The binder in this case covered a surface of the DUF2249 domain-containing protein from Clostridiales Family XVII. Incertae Sedis in which a short helix and a neighbouring strand present aromatic and aliphatic side chains, bordered by charged ones. All structures and changes in binding described here came from computation, and none was checked by measurement.

Target sequence, possibly one domain of the protein: MVVLDLKGLPASERRPKIQEAIAGLEPGDTAMLVISHEDFWGAIPKTIEGFSGQVDFQLMTFEKNYSVVNILVQKR

Starting antibody Fv: VH: QVQLQQPGSELVRPGASVKLSCKASGYTSTDLVFHWVKQRPGQGLEWIGNIARGEGYTNYNEKFKRKATLTVDTSSNTAYMELSSLTSEDSAVYFCTVDSLDYWGQGTSVTVSS VL: DVVMTQTPLSLPVSLGDQASISCRSSQSLVSRNGINLLHWYLQKPGQSPKLLIYKASELDSGVPDRFSGSGSGTDFTLKISRVEAEDLGVYFCSQIVGYKVTFGGGTKLEIK

Co-folded model of the target and the binder:
């Protein structure tokens, strides 16, 4: 499991870190991300699209200023 | 403090289009998500969709995917919703709200009248 | 899609009464780590909705402590211990699943 807290970082740093975390996962592994709402509605689905349906996510919490998601890789 | 400015009313003809605006001010971050919500008189709330300011990524309620088009102008920090092919069923108040839906504009009343 | 069902549709009260409003979801709103992802709003006549309660039980800033929220999973309750005139209006619950937001149909709190 990978755990990343990204909500305090500039947007330009957050997307590469999200992409690296997801790309580094093996099937059955998870990444837990603490992110802004912009990431939840934009960067996360846009990054997942790049993996051609190979990843799935769960919303763990939806706070006023951030959300927490789990990303699960389906493909080896 | 974030404030959301919407025009009060729009009168439009059936079959036409209208473009509604929602200007955010008092905002210190580039991370903002604009949501749009419809409310017909005496009825409940329907989420139309949203747009992420930074990336322009959109999410739509399927019911509105052929009716509404969401855009954003980052330089003016203004979200737009265009409603097409207007009918009387589109007569409603349209709210914008942001992020976790914790701050709401005052809404724009759209009246579709011949 | 997650369906949110509120009861009652209309709740006539006298000032000073306790009020209780129910929201039921078609799917569990409890996250894997036990967080109830359910919010409550009040819309006063002629106004936009205002957030009252988030995560089922957390009062928003400035909300009087006569308001409380409870419940877990699919069944949630908003209570007002002593109704005041400023509490009148329509109450909505809401949730987010799969990049979609859905609202309950509303409960109108009004004077008998």
């Amino acid at each position: 499991m990978v755990v990343l807290d990204l909500k305090g970082l500039p947007a330009s740093e957050r997307r590469p870190k999200i992409q690296e975390a997801i790309a580094g996962l093996e099937p059955g592994d998870t990444a837990m991300l603490v992110i802004s709402h912009e990431d939840f509605w934009g960067a996360i689905p846009k990054t997942i699209e790049g993996f051609s349906g190979q990843v799935d996510f769960q919303l763990m919490t939806f706070e006023k200023n951030y959300s927490v998601v789990n990303i699960l890789v389906q493909k080896r | 403090q974030v404030q959301l400015q919407q025009p009060g009313s729009e009168l439009v003809r059936p079959g036409a289009s209208v473009k509604l605006s929602c200007k955010a001010s008092g905002y210190t971050s580039t991370d903002l998500v604009f949501h749009w919500v419809k409310q017909r008189p005496g009825q409940g709330l329907e989420w139309i969709g949203n747009i992420a300011r930074g990336e322009g990524y959109t999410n739509y309620n399927e019911k509105f995917k052929r009716k509404a088009t969401l855009t954003v102008d980052t330089s003016s920090n203004t979200a737009y919703m265009e409603l097409s092919s207007l009918t009387s069923e589109d007569s409603a108040v349209y709210f914008c709200t942001v992020d976790s839906l914790d701050y709401w504009g005052q809404g724009t009343s759209v009246t579709v009248s011949s | 899609d997650v369906v949110m069902t509120q009861t009652p549709l209309s709740l006539p009260v006298s000032l000073g009464d306790q009020a209780s409003i129910s929201c039921r979801s078609s799917q569990s709103l409890v996250s894997r780590n036990g967080i109830n992802l359910l919010h409550w709003y009040l819309q006063k006549p002629g106004q936009s909705p205002k957030l009252l309660i988030y995560k089922a039980s957390e009062l928003d800033s400035g909300v009087p402590d006569r308001f409380s929220g409870s419940g877990s999973g699919t069944d949630f309750t908003l209570k007002i211990s002593r109704v005041e005139a400023e509490d009148l209006g329509v109450y909505f619950c809401s949730q987010i699943v799969g990049y979609k937001v859905t609202f309950g149909g509303g409960t109108k709190l009004e004077i008998k």

Binder residues are labelled HC (heavy chain) or LC (light chain) and numbered sequentially along each chain, not by an antibody scheme. Unlabelled residues belong to the target. At the outset, both chains surrounded the helical Trp41, the HC loops met Arg14, Arg15 and Glu38, and the LC loops lay along the strand from Phe57 to Phe62. Each trial was compared with the baseline, the best design up to that point.

## Trial 1: LC 33

LC Asn33→His, in CDR-L1, was expected to reduce affinity. Either side chain rested on Met60, but HC Trp47 and HC Asn59 lost their packing against Trp41. The larger ring may have shifted the binder's seating.

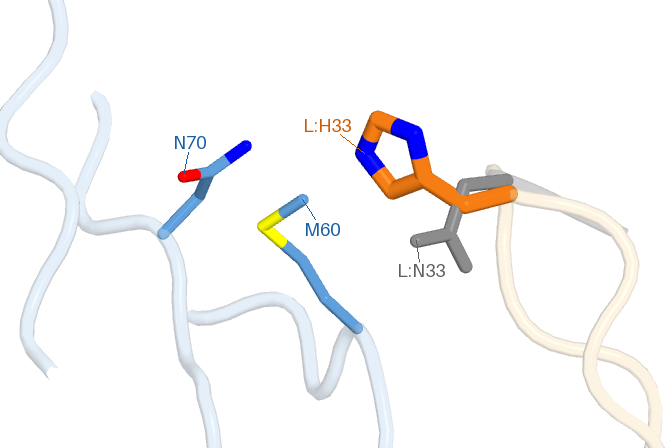
LC Asn33→His near Met60 and Asn70, with the old binder laid onto the new pose, the old side chain gray, the new one orange and target residues blue. These views use one predicted model apiece and draw its polar contacts as dashes; some don't hold up in repeat predictions, and the text doesn't count them.

## Trial 2: HC 52

A large reduction in affinity was predicted for HC Ala52→His, in CDR-H2. Histidine touched Glu38 as alanine had, while HC Glu55 lost its backbone hydrogen bond to that residue and HC Trp47 left Trp41. A rigid, polar ring probably fitted this space poorly.

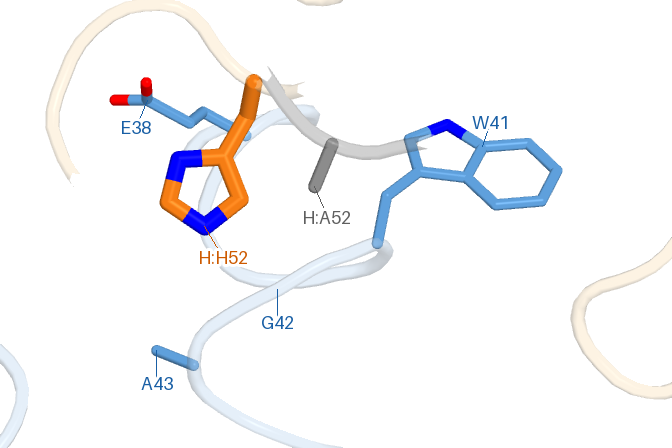
HC Ala52→His beside Glu38, Trp41 and Gly42.

## Trial 3: HC 31, 52 and 53

Together, HC Asp31→Glu, HC Ala52→Leu and HC Arg53→Lys were expected to leave affinity about the same, and were not kept. HC Glu31 preserved the salt bridge to Arg14 and hydrogen bond to Ser36. HC Leu52 reached beyond Glu38 to Trp41, and HC Lys53 made a backbone hydrogen bond to Glu38, but HC Asp102 lost touch with Lys64. Gains and losses may have cancelled.

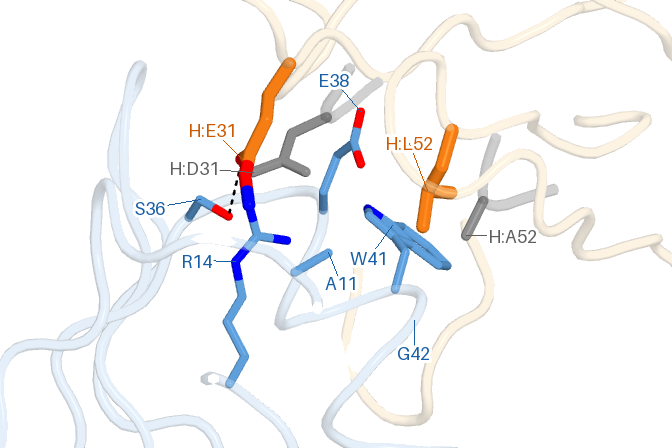
HC Asp31→Glu and HC Ala52→Leu with Arg14, Ser36, Glu38 and Trp41.

## Trial 4: HC 102

Predicted affinity fell with HC Asp102→Tyr, in CDR-H3. Tyrosine stayed against Lys64 and also reached Asn65, but the added contact perhaps could not compensate for removing a negative charge beside a lysine.

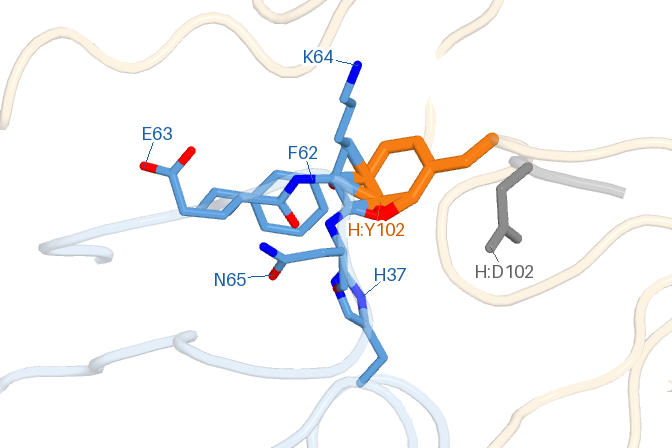
HC Asp102→Tyr near Lys64 and Asn65.

## Trial 5: LC 99

LC Tyr99→Leu, in CDR-L3, was expected to enhance affinity and entered the baseline. Leucine occupied the same hydrophobic patch of Phe40, Trp41, Pro45 and Phe57, and LC Arg32 gained a hydrogen bond to Gln58. A branched side chain with no hydroxyl to accommodate may have suited the patch better.

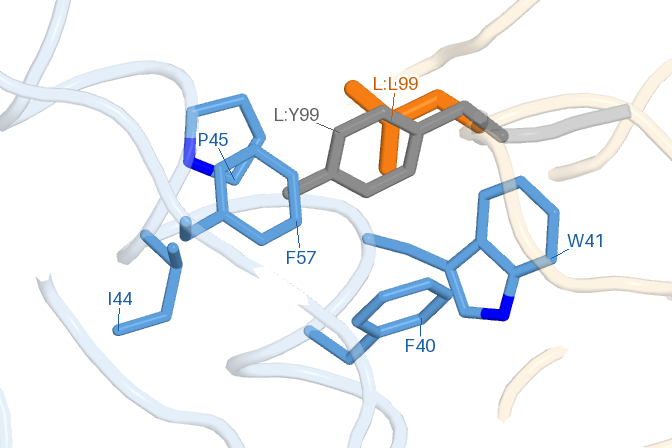
LC Tyr99→Leu among Phe40, Trp41, Pro45 and Phe57.

## Trial 6: HC 31

The charge reversal HC Asp31→Lys, in CDR-H1, lowered the expected affinity. Lysine found a salt bridge with Asp39, but replaced the one to Arg14 with a close approach of like charges. HC Glu55 also lost its bridge to Arg15. Since aspartate and glutamate had both paired with Arg14, this position appeared to prefer an acid.

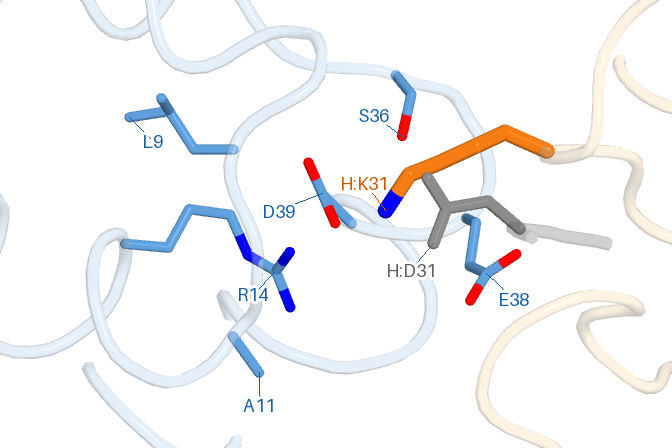
HC Asp31→Lys with Arg14, Glu38 and Asp39.

## Trial 7: HC 55, HC 100 and LC 37

The combination of HC Glu55→Asp, HC Ser100→Arg and LC Leu37→Asn was predicted to enhance affinity, and all three swaps were carried forward. The shorter acid at HC 55 paired with Lys46 instead of Arg15. HC Arg100 kept serine's contact with Phe62, lay along Lys64 and hydrogen-bonded to the backbone of Glu63 and Lys64. LC Asn37 exchanged packing on Leu59 and Thr61 for a hydrogen bond to the Met60 backbone. Nearby, HC Tyr57 reached Pro45 and Glu49, while LC Lys55 lost its bridge to Glu63. Satisfying exposed backbone groups may have helped, although no single swap could be credited.

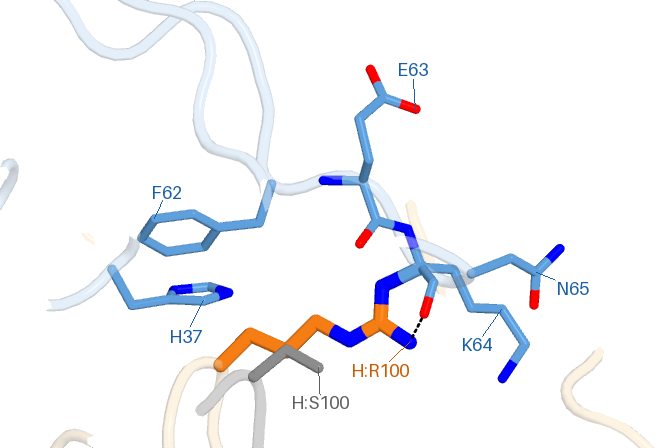
HC Ser100→Arg beside Phe62, Glu63 and Lys64.

## Trial 8: HC 99, HC 100 and LC 55

With HC Asp99→Thr, HC Arg100→His and LC Lys55→Tyr, affinity was expected to drop sharply. HC Thr99 still touched His37, and LC Tyr55 added packing and a backbone hydrogen bond at Phe62. However, HC His100 lacked arginine's hydrogen bonds to the target loop, and HC Asp31 came away from Arg14 and Ser36. These polar losses plausibly outweighed the gains.

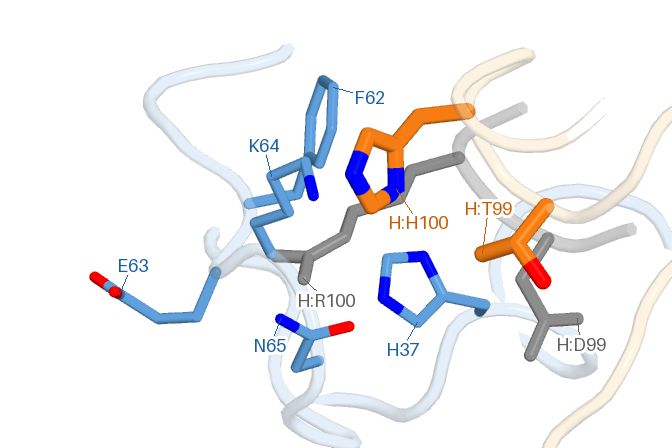
HC Arg100→His and HC Asp99→Thr near His37, Phe62 and Lys64.

## Trial 9: LC 54

The framework swap LC Tyr54→Arg made little difference to predicted affinity and was set aside. Tyrosine had packed on Lys64 and hydrogen-bonded to the Phe62 backbone, whereas arginine made no lasting contact. The returning salt bridge between LC Lys55 and Glu63 may have offset the loss.

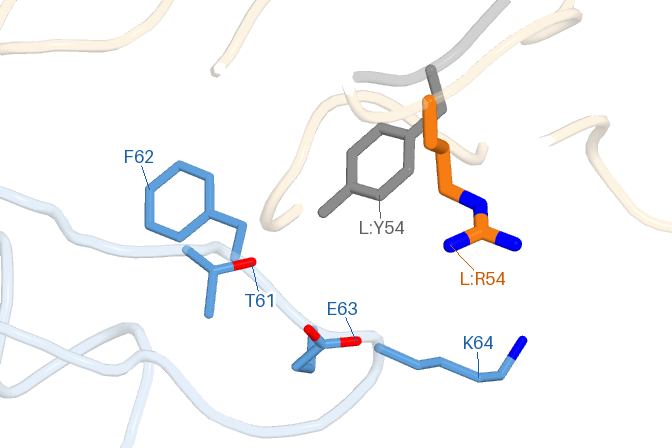
LC Tyr54→Arg with Phe62, Glu63 and Lys64.

## Trial 10: HC 59

HC Asn59→Thr, in CDR-H2, was expected to reduce affinity. Asparagine had both packed on Trp41 and hydrogen-bonded to its backbone. Threonine only grazed it, presumably because its hydroxyl could not reach as far as the amide.

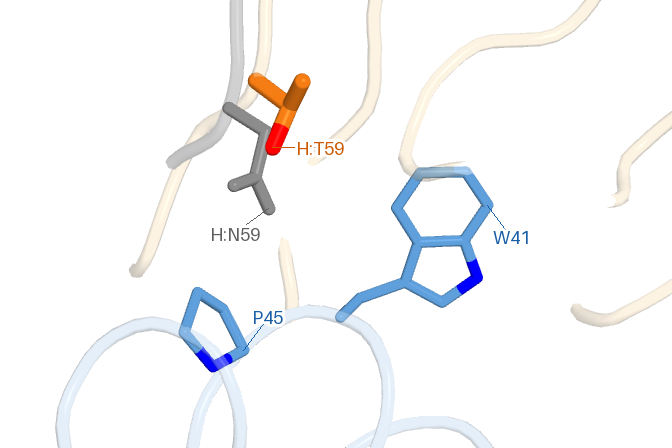
HC Asn59→Thr next to Trp41 and Pro45.

## Trial 11: LC 99

Affinity was predicted to decline with LC Leu99→Pro. Proline retained Trp41 but gave up Phe40, Pro45 and Phe57, and HC Trp47 and HC Asn59 also slipped off Trp41. Unlike leucine or tyrosine, it seemed too short to span the patch, and it may also have constrained the loop.

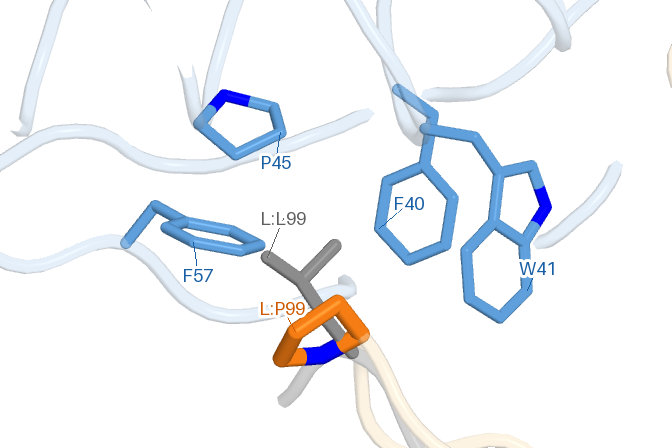
LC Leu99→Pro with Phe40, Trp41, Pro45 and Phe57.

## Trial 12: LC 61

LC Ser61→Arg, in CDR-L2, was expected to leave affinity essentially unchanged and was not adopted. Serine had only brushed Lys64, and arginine found no stable partner. Contacts around Lys64 rearranged, but the position itself probably lay too far out to matter.

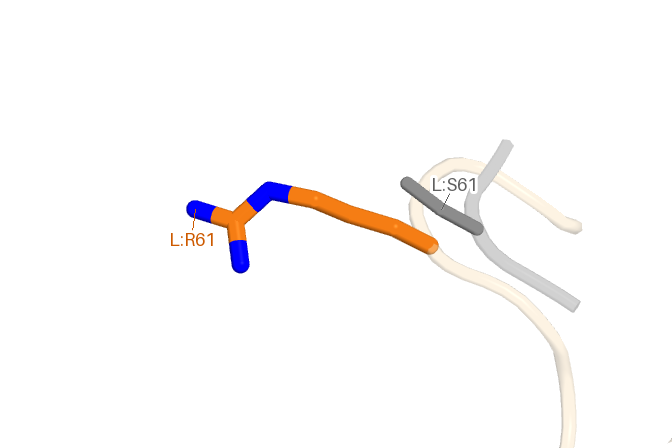
LC Ser61→Arg, with no target residue close enough to be drawn.

## Trial 13: HC 57, HC 100 and LC 35

Lower affinity was the prediction for HC Tyr57→Glu, HC Arg100→Lys and LC Ile35→Thr together. HC Glu57 formed a salt bridge with Lys46 but surrendered the ring's packing on Gly42, Pro45 and Lys46 and its hydrogen bond to Glu49. HC Lys100 bonded to the backbone of Lys64 but not Glu63, and LC Thr35 largely withdrew from Thr61. The new ion pair apparently did not repay these scattered losses.

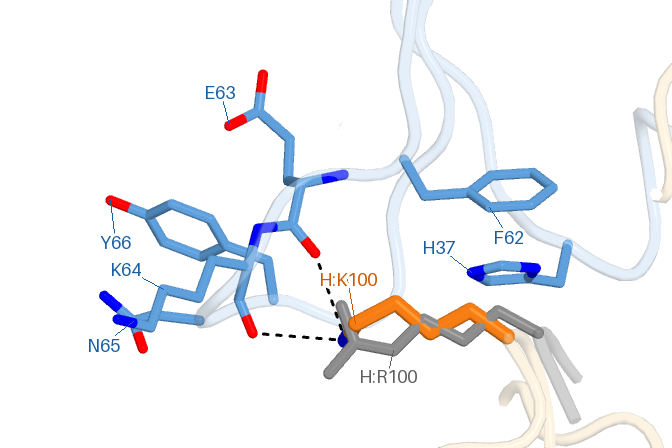
HC Arg100→Lys beside Phe62, Glu63 and Lys64.

## Trial 14: HC 30, LC 37 and LC 54

HC Thr30→Val, LC Asn37→Tyr and LC Tyr54→Asp were jointly expected to reduce affinity. HC 30 remained marginal. LC Tyr37 traded the Met60 backbone bond for packing on Leu59 and Phe62 and hydrogen bonds to Phe62 and Glu63, while LC Asp54 lost nearly all contact. Across the interface, HC Asp31 let go of Arg14 and Ser36, suggesting a costly shift in pose.

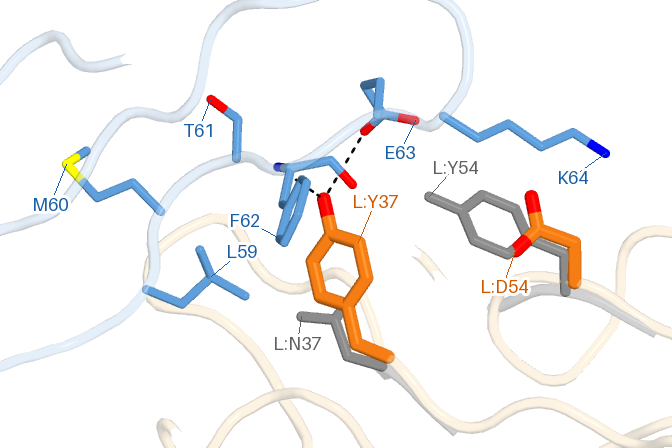
LC Asn37→Tyr and LC Tyr54→Asp along Leu59 to Lys64, with the old binder laid onto the new pose.

## Trial 15: HC 50, HC 100 and LC 100

No appreciable change in affinity was expected from HC Asn50→Tyr, HC Arg100→Leu and LC Lys100→Tyr, so the baseline stood. HC Tyr50 gained a hydrogen bond to the Trp41 backbone as HC Asn59 lost its own. HC Leu100 replaced arginine's loop hydrogen bonds with packing on His37 and Trp41, while keeping Phe62. LC 100 stayed peripheral. Hydrophobic contact may thus have substituted for polar contact.

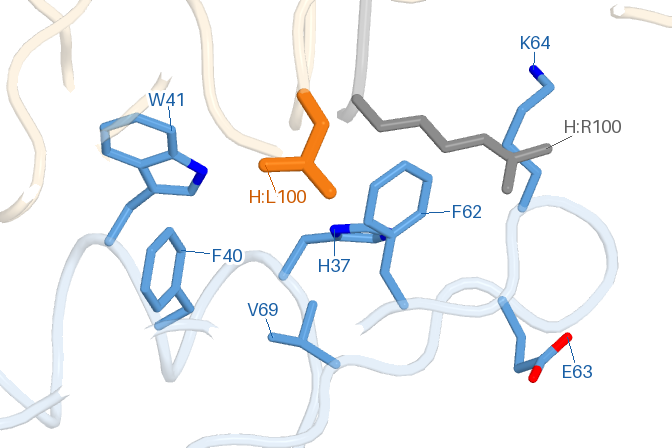
HC Arg100→Leu among His37, Trp41 and Phe62.

## Trial 16: HC 50, HC 53 and LC 32

The swaps HC Asn50→Trp, HC Arg53→His and LC Arg32→Val brought a steep fall in predicted affinity. HC Trp50 still packed on Trp41, but HC His53 and HC Leu32 no longer made backbone hydrogen bonds to Glu38. LC Val32 lost arginine's packing on Met60 and Leu72. Both flanks appeared to loosen, though the responsible swap could not be isolated.

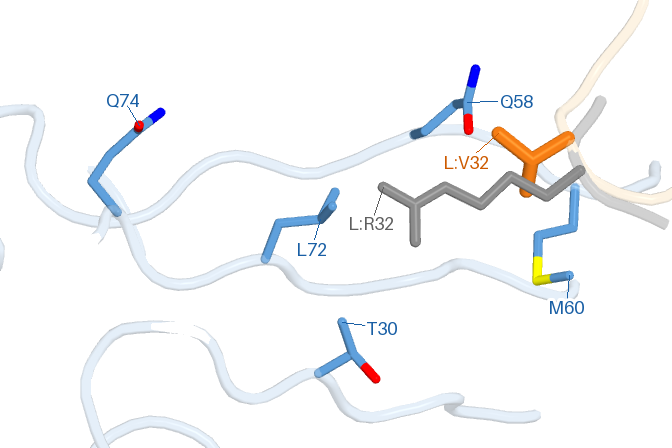
LC Arg32→Val near Gln58, Met60 and Leu72.

## Trial 17: HC 52

On its own, HC Ala52→Leu was expected to enhance affinity, and it was retained. Leucine kept the contact with Glu38 and extended to Trp41. LC Lys55 regained its bridge to Glu63, although HC Tyr57 and HC Arg100 gave up hydrogen bonds. A flexible, nonpolar side chain seemed to fill space that histidine could not use. In trial 3, its benefit may have been masked by the accompanying swaps or the different baseline.

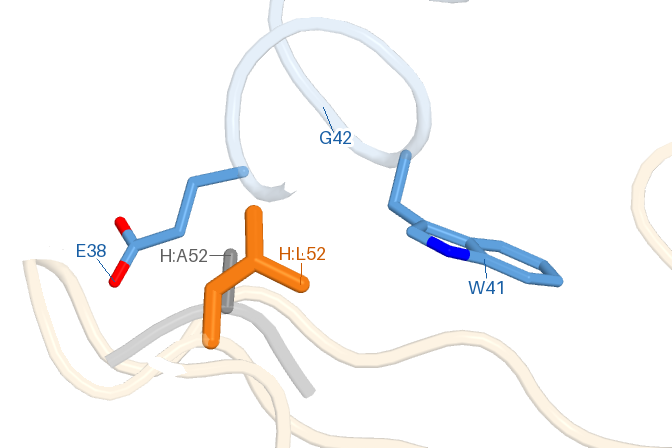
HC Ala52→Leu with Glu38, Trp41 and Gly42.

## What the target favored

The best design came from trial 17 and carried HC Leu52, HC Asp55, HC Arg100, LC Asn37 and LC Leu99. Its interface was modelled with confidence, and its predicted affinity was far above that of the starting antibody.

Final sequence: VH: QVQLQQPGSELVRPGASVKLSCKASGYTSTDLVFHWVKQRPGQGLEWIGNILRGDGYTNYNEKFKRKATLTVDTSSNTAYMELSSLTSEDSAVYFCTVDRLDYWGQGTSVTVSS VL: DVVMTQTPLSLPVSLGDQASISCRSSQSLVSRNGINNLHWYLQKPGQSPKLLIYKASELDSGVPDRFSGSGSGTDFTLKISRVEAEDLGVYFCSQIVGLKVTFGGGTKLEIK

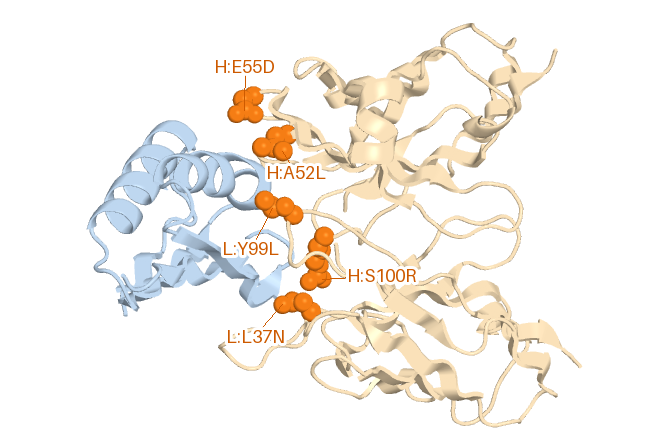
The final complex, with the target pale blue, the binder pale orange and side chains that differ from the start as orange spheres.

The predictions favored a close enclosure of Trp41, with leucine at HC 52 beside it and leucine at LC 99 spanning Phe40, Pro45 and Phe57. Around this core they favored asparagine at HC 59 for the Trp41 backbone and an acid at HC 31 for Arg14. Aspartate at HC 102, near Lys64, fared better than tyrosine.

Three further choices were supported only as a group: aspartate at HC 55 near Arg15 and Lys46, asparagine at LC 37 for the Met60 backbone, and arginine at HC 100 over Phe62 and Lys64, where leucine was tolerated in one combination. Positive charge at LC 54 or LC 61 offered no predicted gain.

The predictions disfavored histidine at HC 52 or LC 33, proline at LC 99, threonine at HC 59 and lysine at HC 31. A new local contact was seldom enough when the binder also lost its hold on Trp41 or Arg14.